Target, a putative pre-16S rRNA nuclease from Bacillota: MEKRIIAFDIGDKRVGVAVSDPFNTFALPASTFFRTKNAEEDAEKLAALAREKEAGLIVCGLPFNFDGSESAQTIKTKKFAQLLEARTELPVVFEDERFTTMEAERVLISGGVRRENRKQSIDSIAASYILEGYLNKRNKGANQ

Starting binder, a nanobody (VHH) of 112 residues: EVQLVESGGGLVQAGGSLRLSCVASGITLEGNVTAWYRQPPGNERDWVATIFLAVTWYADSVKGRFTVSRDNAKNTLYLQMNSLEPEDTATYYCWDFDNDIWGQGTLVTVSS

Structure prediction before any mutation:
């Protein structure tokens, strides 16, 4: 049985978390992790979450500028991903996340979710779109 | 004890409708990611639909025909299945992602 896949939408204050379903076919919004001022403590807690979900792969969103160039946030994300890889000893892959937060907010608004509840869930839904992007690529390759 | 119990399955003719229910006890479904899966005879379990808050997602094969919803007062997840086809024949399971709990399943048979 394949292990699950966990995805992180890594921000400065919050990390959105998504996990694949047990069959690795759909991305599920899981939670929002609230960061501390200590990145190593944050990475250890997220590593514990990855172990709890029995993940075998980590997917991190990679925030490029809209033109596809790297940003300061891109560099921060790569550095944090190195901490995750060291703590989990799991492979880390990156997915483009330039539009996932806008899509997450769009679906919450069209579903009629109140503004206060949107703030609680937008990060986990954005992470689920990052993971969906990975799963779509993986499933397309498997069909080949 | 946390438990999910599906009901509402049965035999229905093609083109018909059924509504499945999944009653939760020991947990509150509001705020959780909950989903319907199905397992056709001799096949693997397939994702059908997910609900989180008021946001829903559907497998392409059921879009426009199936609707997932939740009644928070009854702590119950529903799957409304319309325009049923023989290919929809399966055991249907509800799943609560937050607690990683599956129901026992309810059988739906769609005859041509």
């Amino acid at each position: 049985m394949e292990k699950r896949i966990i995805a992180f939408d890594i921000g400065d204050k919050r990390v959105g978390v998504a996990v694949s379903d047990p069959f690795n076919t759909f991305a599920l919004p899981a939670s929002t992790f609230f960061r501390t001022k200590n990145a190593e403590e944050d990475a250890e807690k997220l590593a514990a979450l990855a172990r709890e979900k029995e993940a075998g792969l980590i997917v991190c969103g990679l925030p490029f500028n809209f033109d596809g160039s790297e940003s300061a946030q891109t560099i921060k994300t790569k550095k944090f991903a190195q901490l995750l890889e060291a703590r989990t000893e799991l492979p880390v892959v990156f997915e483009d996340e330039r539009f996932t937060t806008m899509e997450a907010e769009r679906v919450l608004i069209s579903g009629g979710v109140r503004r206060e509840n949107r703030k609680q869930s937008i990060d986990s839904i954005a992470a689920s779109y990052i993971l969906e992007g990975y799963l779509n690529k993986r499933n397309k390759g498997a069909n080949q | 004890e946390v438990q999910l119990v599906e009901s509402g399955g049965g035999l229905v003719q093609a083109g018909g409708s059924l509504r499945l229910s999944c009653v939760a006890s020991g947990i509150t479904l509001e705020g959780n990611v909950t989903a319907w899966y199905r397992q056709p005879p001799g096949n693997e379990r397939d994702w059908v639909a997910t609900i989180f808050l008021a946001v829903t997602w559907y497998a392409d094969s059921v879009k426009g025909r199936f609707t997932v919803s939740r009644d928070n007062a009854k702590n119950t997840l529903y799957l409304q299945m319309n325009s049923l086809e023989p290919e929809d024949t399966a055991t249907y399971y509800c799943w609560d992602f937050d607690n990683d709990i599956w129901g026992q399943g309810t059988l739906v048979t769609v005859s041509s």

The site spans a target loop carrying D21, P22, F23 and F26, strand residues V19 and L28 to A30, and a largely helical region around V107, L108, V113, S121 and I125. The starting nanobody meets the loop with framework residues Y37, R45, W47 and W102, covers the strands with CDR1 and CDR3, and lays CDR2 from target F26 across to the helices. Numbering runs sequentially along each chain and follows no antibody scheme. All structures and binding outcomes here are computed, and none has been measured.

The first design combines two CDR2 mutations, F52Y/A54G. In the starting binder, F52 rests against target P29, S121 and I125, while A54 only grazes target G111 and V113. The pair is predicted to strengthen binding, and this design becomes the current lead. Y52 and G54 have the same neighbors as the residues they replace, so the contacts do not explain the gain, and neither mutation can be credited separately.

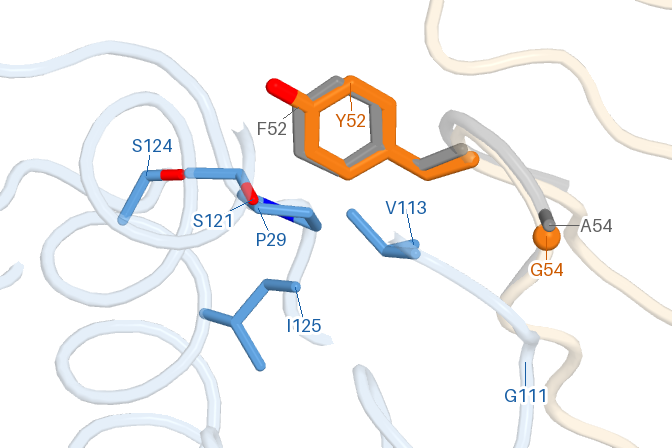
F52Y/A54G, with old side chains in gray, new in orange, and target residues including P29, G111, S121 and I125 in blue. Throughout, dashed lines are the polar contacts of just the one model drawn; the description keeps to bonds found in a majority of the models.

T50Y/G54H puts two rings into CDR2, where T50 contacts target F26 and G54 lies at the edge of target G111 and V113. Predicted affinity falls, and the current lead stays. Y50 reaches beyond F26 to target L28 and P29, and H54 makes only faint contact with G111. Target F26 also changes partners, gaining binder Y37 and losing binder W57. The tyrosine may crowd this area, though the histidine could share the blame.

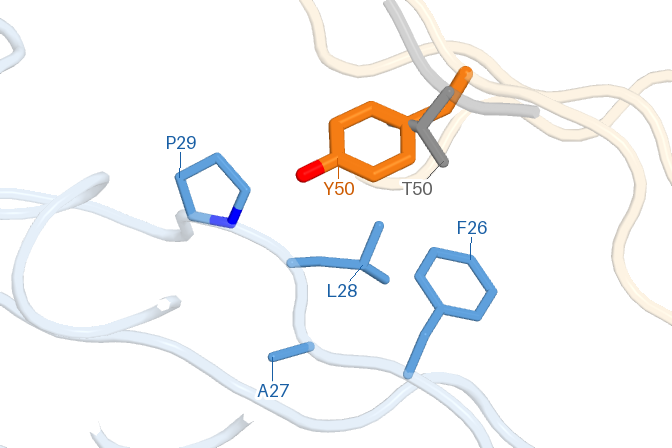
T50Y beside target F26, A27, L28 and P29.

In CDR1, V33L lengthens a side chain that sits against target P29. The mutation is computed to be unfavorable and is dropped. L33 adds contact with target L28, but binder Y52 loses target S121 and binder F97 loses target A30. The extra length probably wedges neighboring side chains away from their partners.

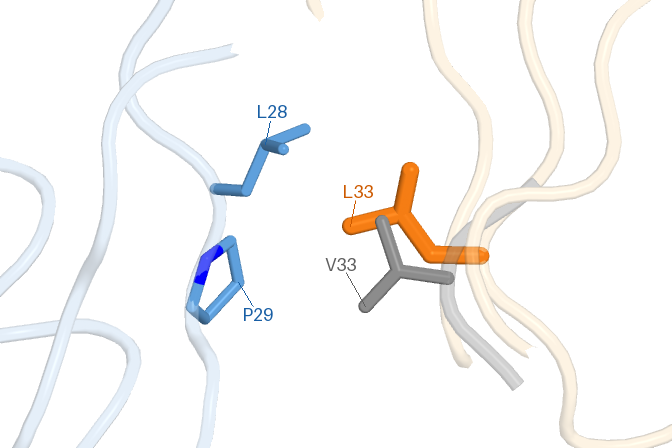
V33L with target L28 and P29.

G54I places a branched hydrophobic side chain where the current lead's glycine just brushes target G111 and V113. Predicted affinity falls sharply, so glycine is retained. I54 makes real contact with target V107 and G111. Meanwhile, binder W57 picks up target P29 and loses the hydrogen bond it makes to target Y129 in the current lead. Bulk at 54 may shift CDR2 at a cost that the added packing cannot repay.

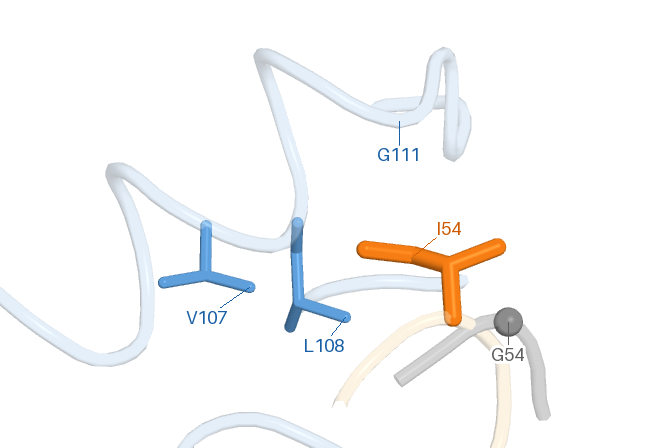
G54I near target V107, L108 and G111.

The next design, G54D, replaces the same glycine, on the fringe of target G111 and V113, with a short acidic residue. It is predicted to weaken binding and is not kept. D54 has only a glancing contact with G111 and gains no partner for its charge. Since hydrophobic and charged replacements both fare worse, the loop may depend on glycine's small size or backbone freedom.

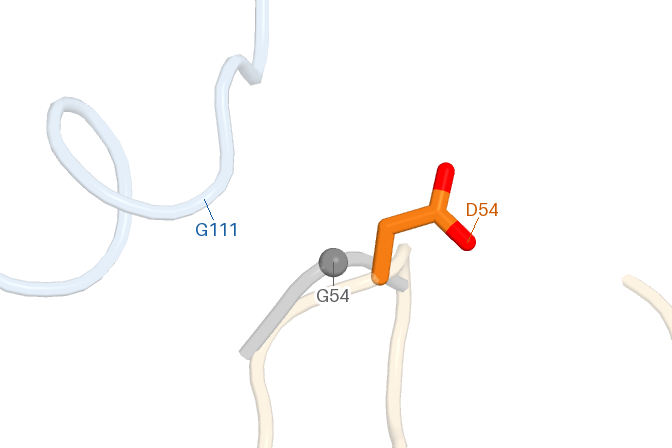
G54D next to target G111.

W57Y/W95E changes two tryptophans. W57 in CDR2 lies against target F26 and I125 and hydrogen-bonds to Y129, while W95 in CDR3 covers target D21, P22 and L28. The combination is computed to be strongly unfavorable, leaving the current lead in place. The nanobody can no longer be placed reliably on the target, so no new contacts can be described. Losing two broad rings plausibly removes much of the buried surface, but this design cannot apportion the damage.

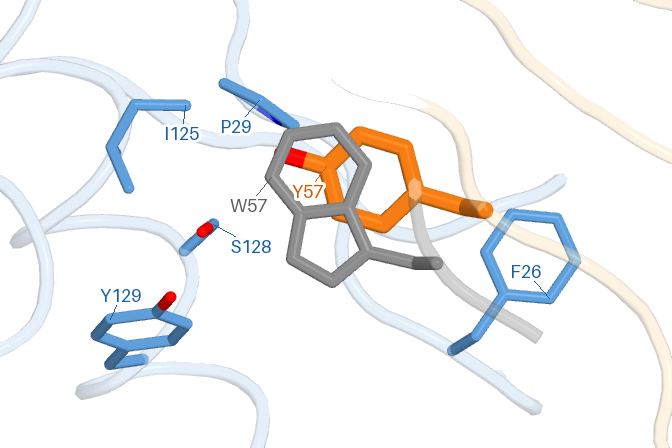
W57Y with target F26, P29, I125 and Y129.

W57L alters only the tryptophan that meets target F26, I125 and Y129. Predicted affinity drops steeply, and W57 stays. Here too the binding arrangement is too uncertain to interpret. Leucine is hydrophobic but has neither the flat face nor the ring NH of tryptophan, which suggests that this position needs the indole's breadth, its hydrogen bond, or both.

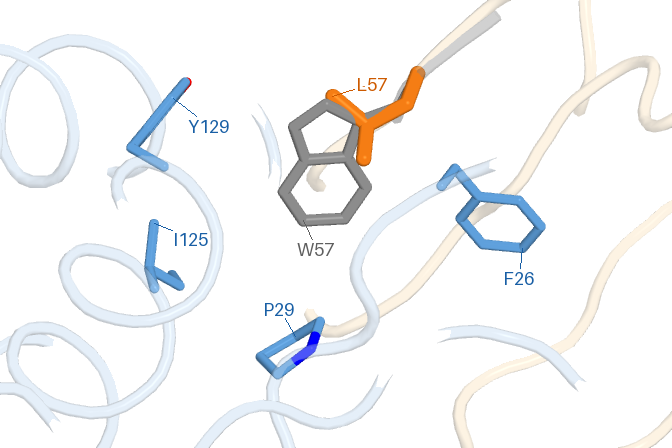
W57L among target F26, P29, I125 and Y129.

Y52A trims to a methyl group the ring that lies across target P29, S121 and I125. This is predicted to weaken binding, and the current lead is unchanged. A52 hardly reaches P29, and binder V33 loses its own contact with that proline. Binder L53 takes up P29, S121 and I125, but a neighboring leucine appears to be an incomplete substitute for the ring.

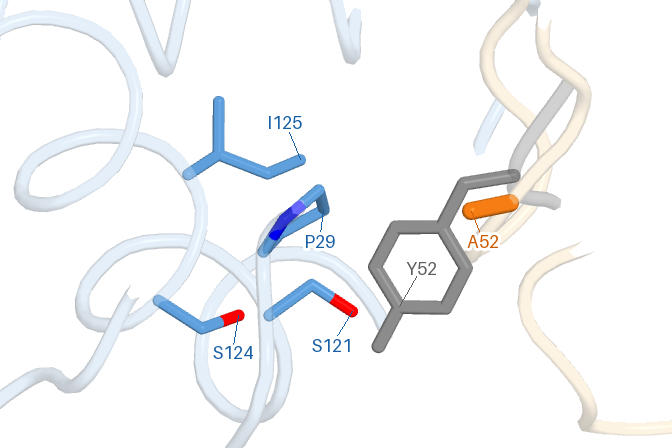
Y52A facing target P29, S121, S124 and I125.

With Y52Q/G54S, polar side chains replace both the tyrosine on target P29, S121 and I125 and the glycine near target G111 and V113. The design is computed to be unfavorable and is set aside. S54 forms a hydrogen bond to the backbone of G111, while Q52 only skims P29 and I125. Lost ring packing may outweigh the new bond, although giving up glycine could carry its own cost.

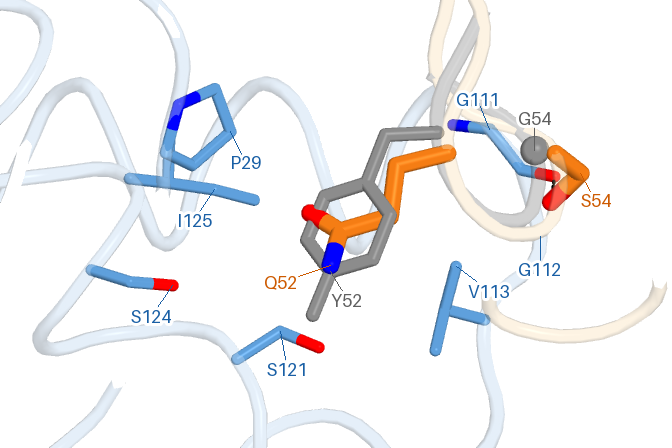
Y52Q/G54S with target residues including P29, G111, S121 and I125.

L53I moves the branch point of a CDR2 side chain that loosely touches target L108, V113 and S121. Predicted affinity rises, and the mutation joins F52Y/A54G in the current lead. I53 sits more firmly against L108 and V113, and binder Y52 gains a hydrogen bond to target S121. Leucine and isoleucine are the same size, so the likely benefit is a shape better matched to this hydrophobic patch.

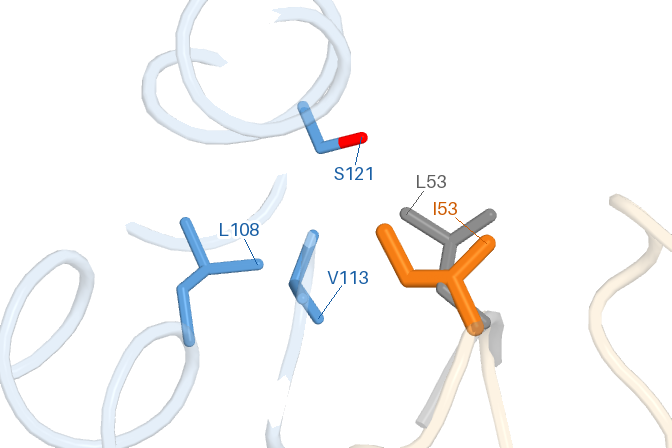
L53I beside target L108, V113 and S121.

T50V exchanges a hydroxyl for a methyl group on the threonine that contacts target F26. It is predicted to strengthen binding greatly and is carried into the current lead. V50 still meets F26, and framework D46 now contacts and hydrogen-bonds to target T25. The gain comes even though D46 lies near the like charge of target D21 and binder Y52 loses its hydrogen bond to S121. Valine has nearly the shape of threonine, and its wholly nonpolar surface probably suits the phenyl ring better. The T25 interaction may also contribute.

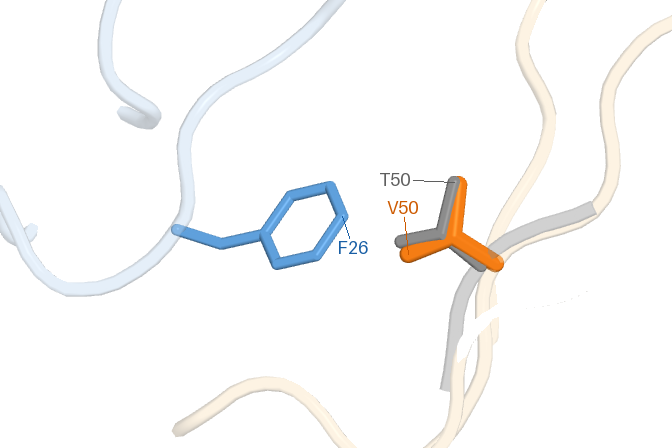
T50V against target F26.

Y52R/G54A puts a positive charge in place of the ring on target P29, S121 and I125, and restores alanine where G54 grazes target G111. The pair is computed to be highly unfavorable, and neither mutation is kept. R52 hydrogen-bonds to target S124 and the backbone of P29, while A54 lightly touches G111 and V113. Binder I53 loses target V113, and binder W57 gains target P29 but loses its bond to Y129. The new polar contacts seem a poor trade for the disturbed CDR2 packing, though the two mutations are not separated here.

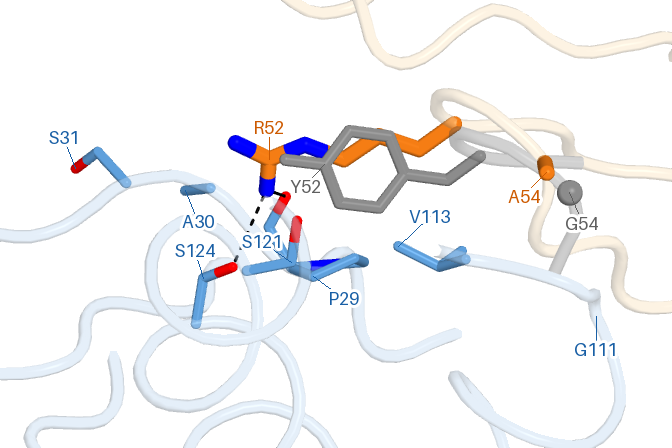
Y52R/G54A with target residues including P29, G111, V113 and S124.

Y52L offers an aliphatic side chain to the surface that tyrosine covers at target P29, S121 and I125. Predicted affinity falls, so tyrosine remains. L52 holds P29 and I125 but does not reach S121. Hydrophobicity alone appears insufficient, perhaps because it takes a long, flat ring to span this surface.

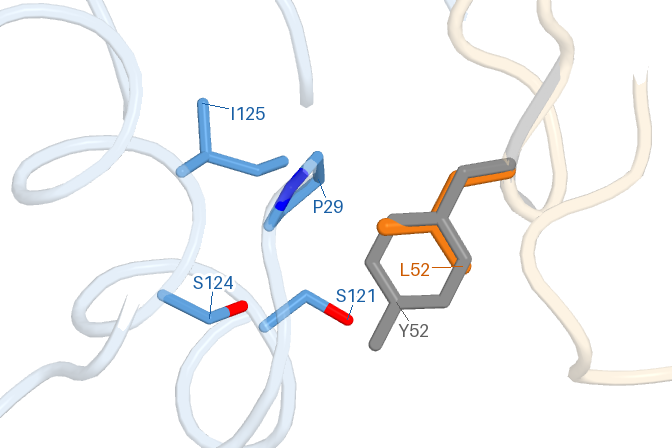
Y52L near target P29, S121, S124 and I125.

V50L adds a carbon to the valine that rests on target F26. The mutation is predicted to weaken binding markedly, and the current lead keeps valine. L50 touches both F26 and target L28, but binder D46 loses its contact and hydrogen bond with target T25, along with its closeness to D21. Together with the earlier design containing T50Y, this suggests a space suited to a compact, beta-branched residue, where reaching L28 unsettles nearby contacts.

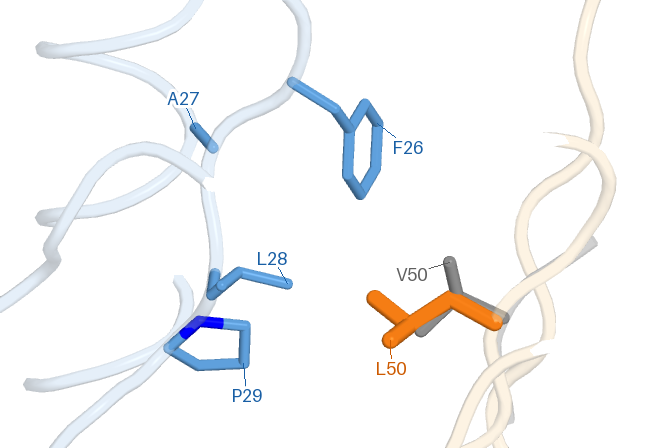
V50L with target F26, A27, L28 and P29.

Y52R on its own replaces the tyrosine on target P29, S121 and I125 while leaving G54 intact. Predicted affinity falls far below that of the current lead, and the mutation is rejected. R52 hydrogen-bonds to target S124, but binder V33 loses target P29 and binder I53 loses target V113. Binder W57 again gains P29 and gives up its bond to target Y129. Arginine is thus enough for a large predicted loss without G54A, probably because a long charged chain fits this partly nonpolar surface badly and displaces its neighbors.

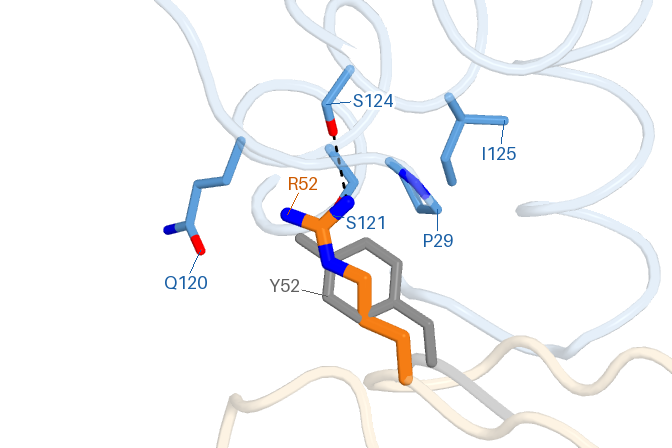
Y52R among target P29, Q120, S121, S124 and I125.

The best design overall carries T50V/F52Y/L53I/A54G. It is predicted to bind much more strongly than the starting nanobody, and its interface is modelled with confidence.

Final sequence: EVQLVESGGGLVQAGGSLRLSCVASGITLEGNVTAWYRQPPGNERDWVAVIYIGVTWYADSVKGRFTVSRDNAKNTLYLQMNSLEPEDTATYYCWDFDNDIWGQGTLVTVSS

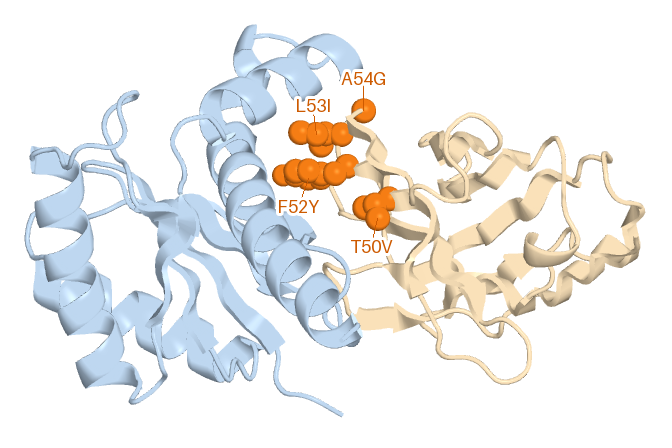
The whole final complex, with the target in pale blue, the binder in pale orange, and side chains that differ from the start as orange spheres.

For this target, the predictions favor a closely fitted, mostly hydrophobic CDR2. Binder position 50 does best with compact, nonpolar valine against target F26. Position 52 favors an aromatic ring across target P29, S121 and I125, although tyrosine is never compared with phenylalanine in isolation. Isoleucine suits 53, against target L108 and V113, and glycine suits 54, beside target G111. Position 57 favors tryptophan, which lies on target F26 and hydrogen-bonds to Y129, and in CDR1 valine is preferred to leucine at 33, over target P29.

The rest of the modelled interface is not tested one residue at a time. Binder V55 meets target V107 and L108, and binder W95 and F97 cover target D21, P22, L28 and A30. Framework Y37, R45, D46, W47 and W102 engage the target loop from D21 to F26.

The predictions disfavor larger side chains at 33, 50 and 54, small, aliphatic or charged replacements for the ring at 52, and loss of the tryptophan at 57. They also argue against judging a mutation by its own new contacts: on this surface, extra packing or a new hydrogen bond often comes with a neighbor losing its hold and with lower predicted affinity.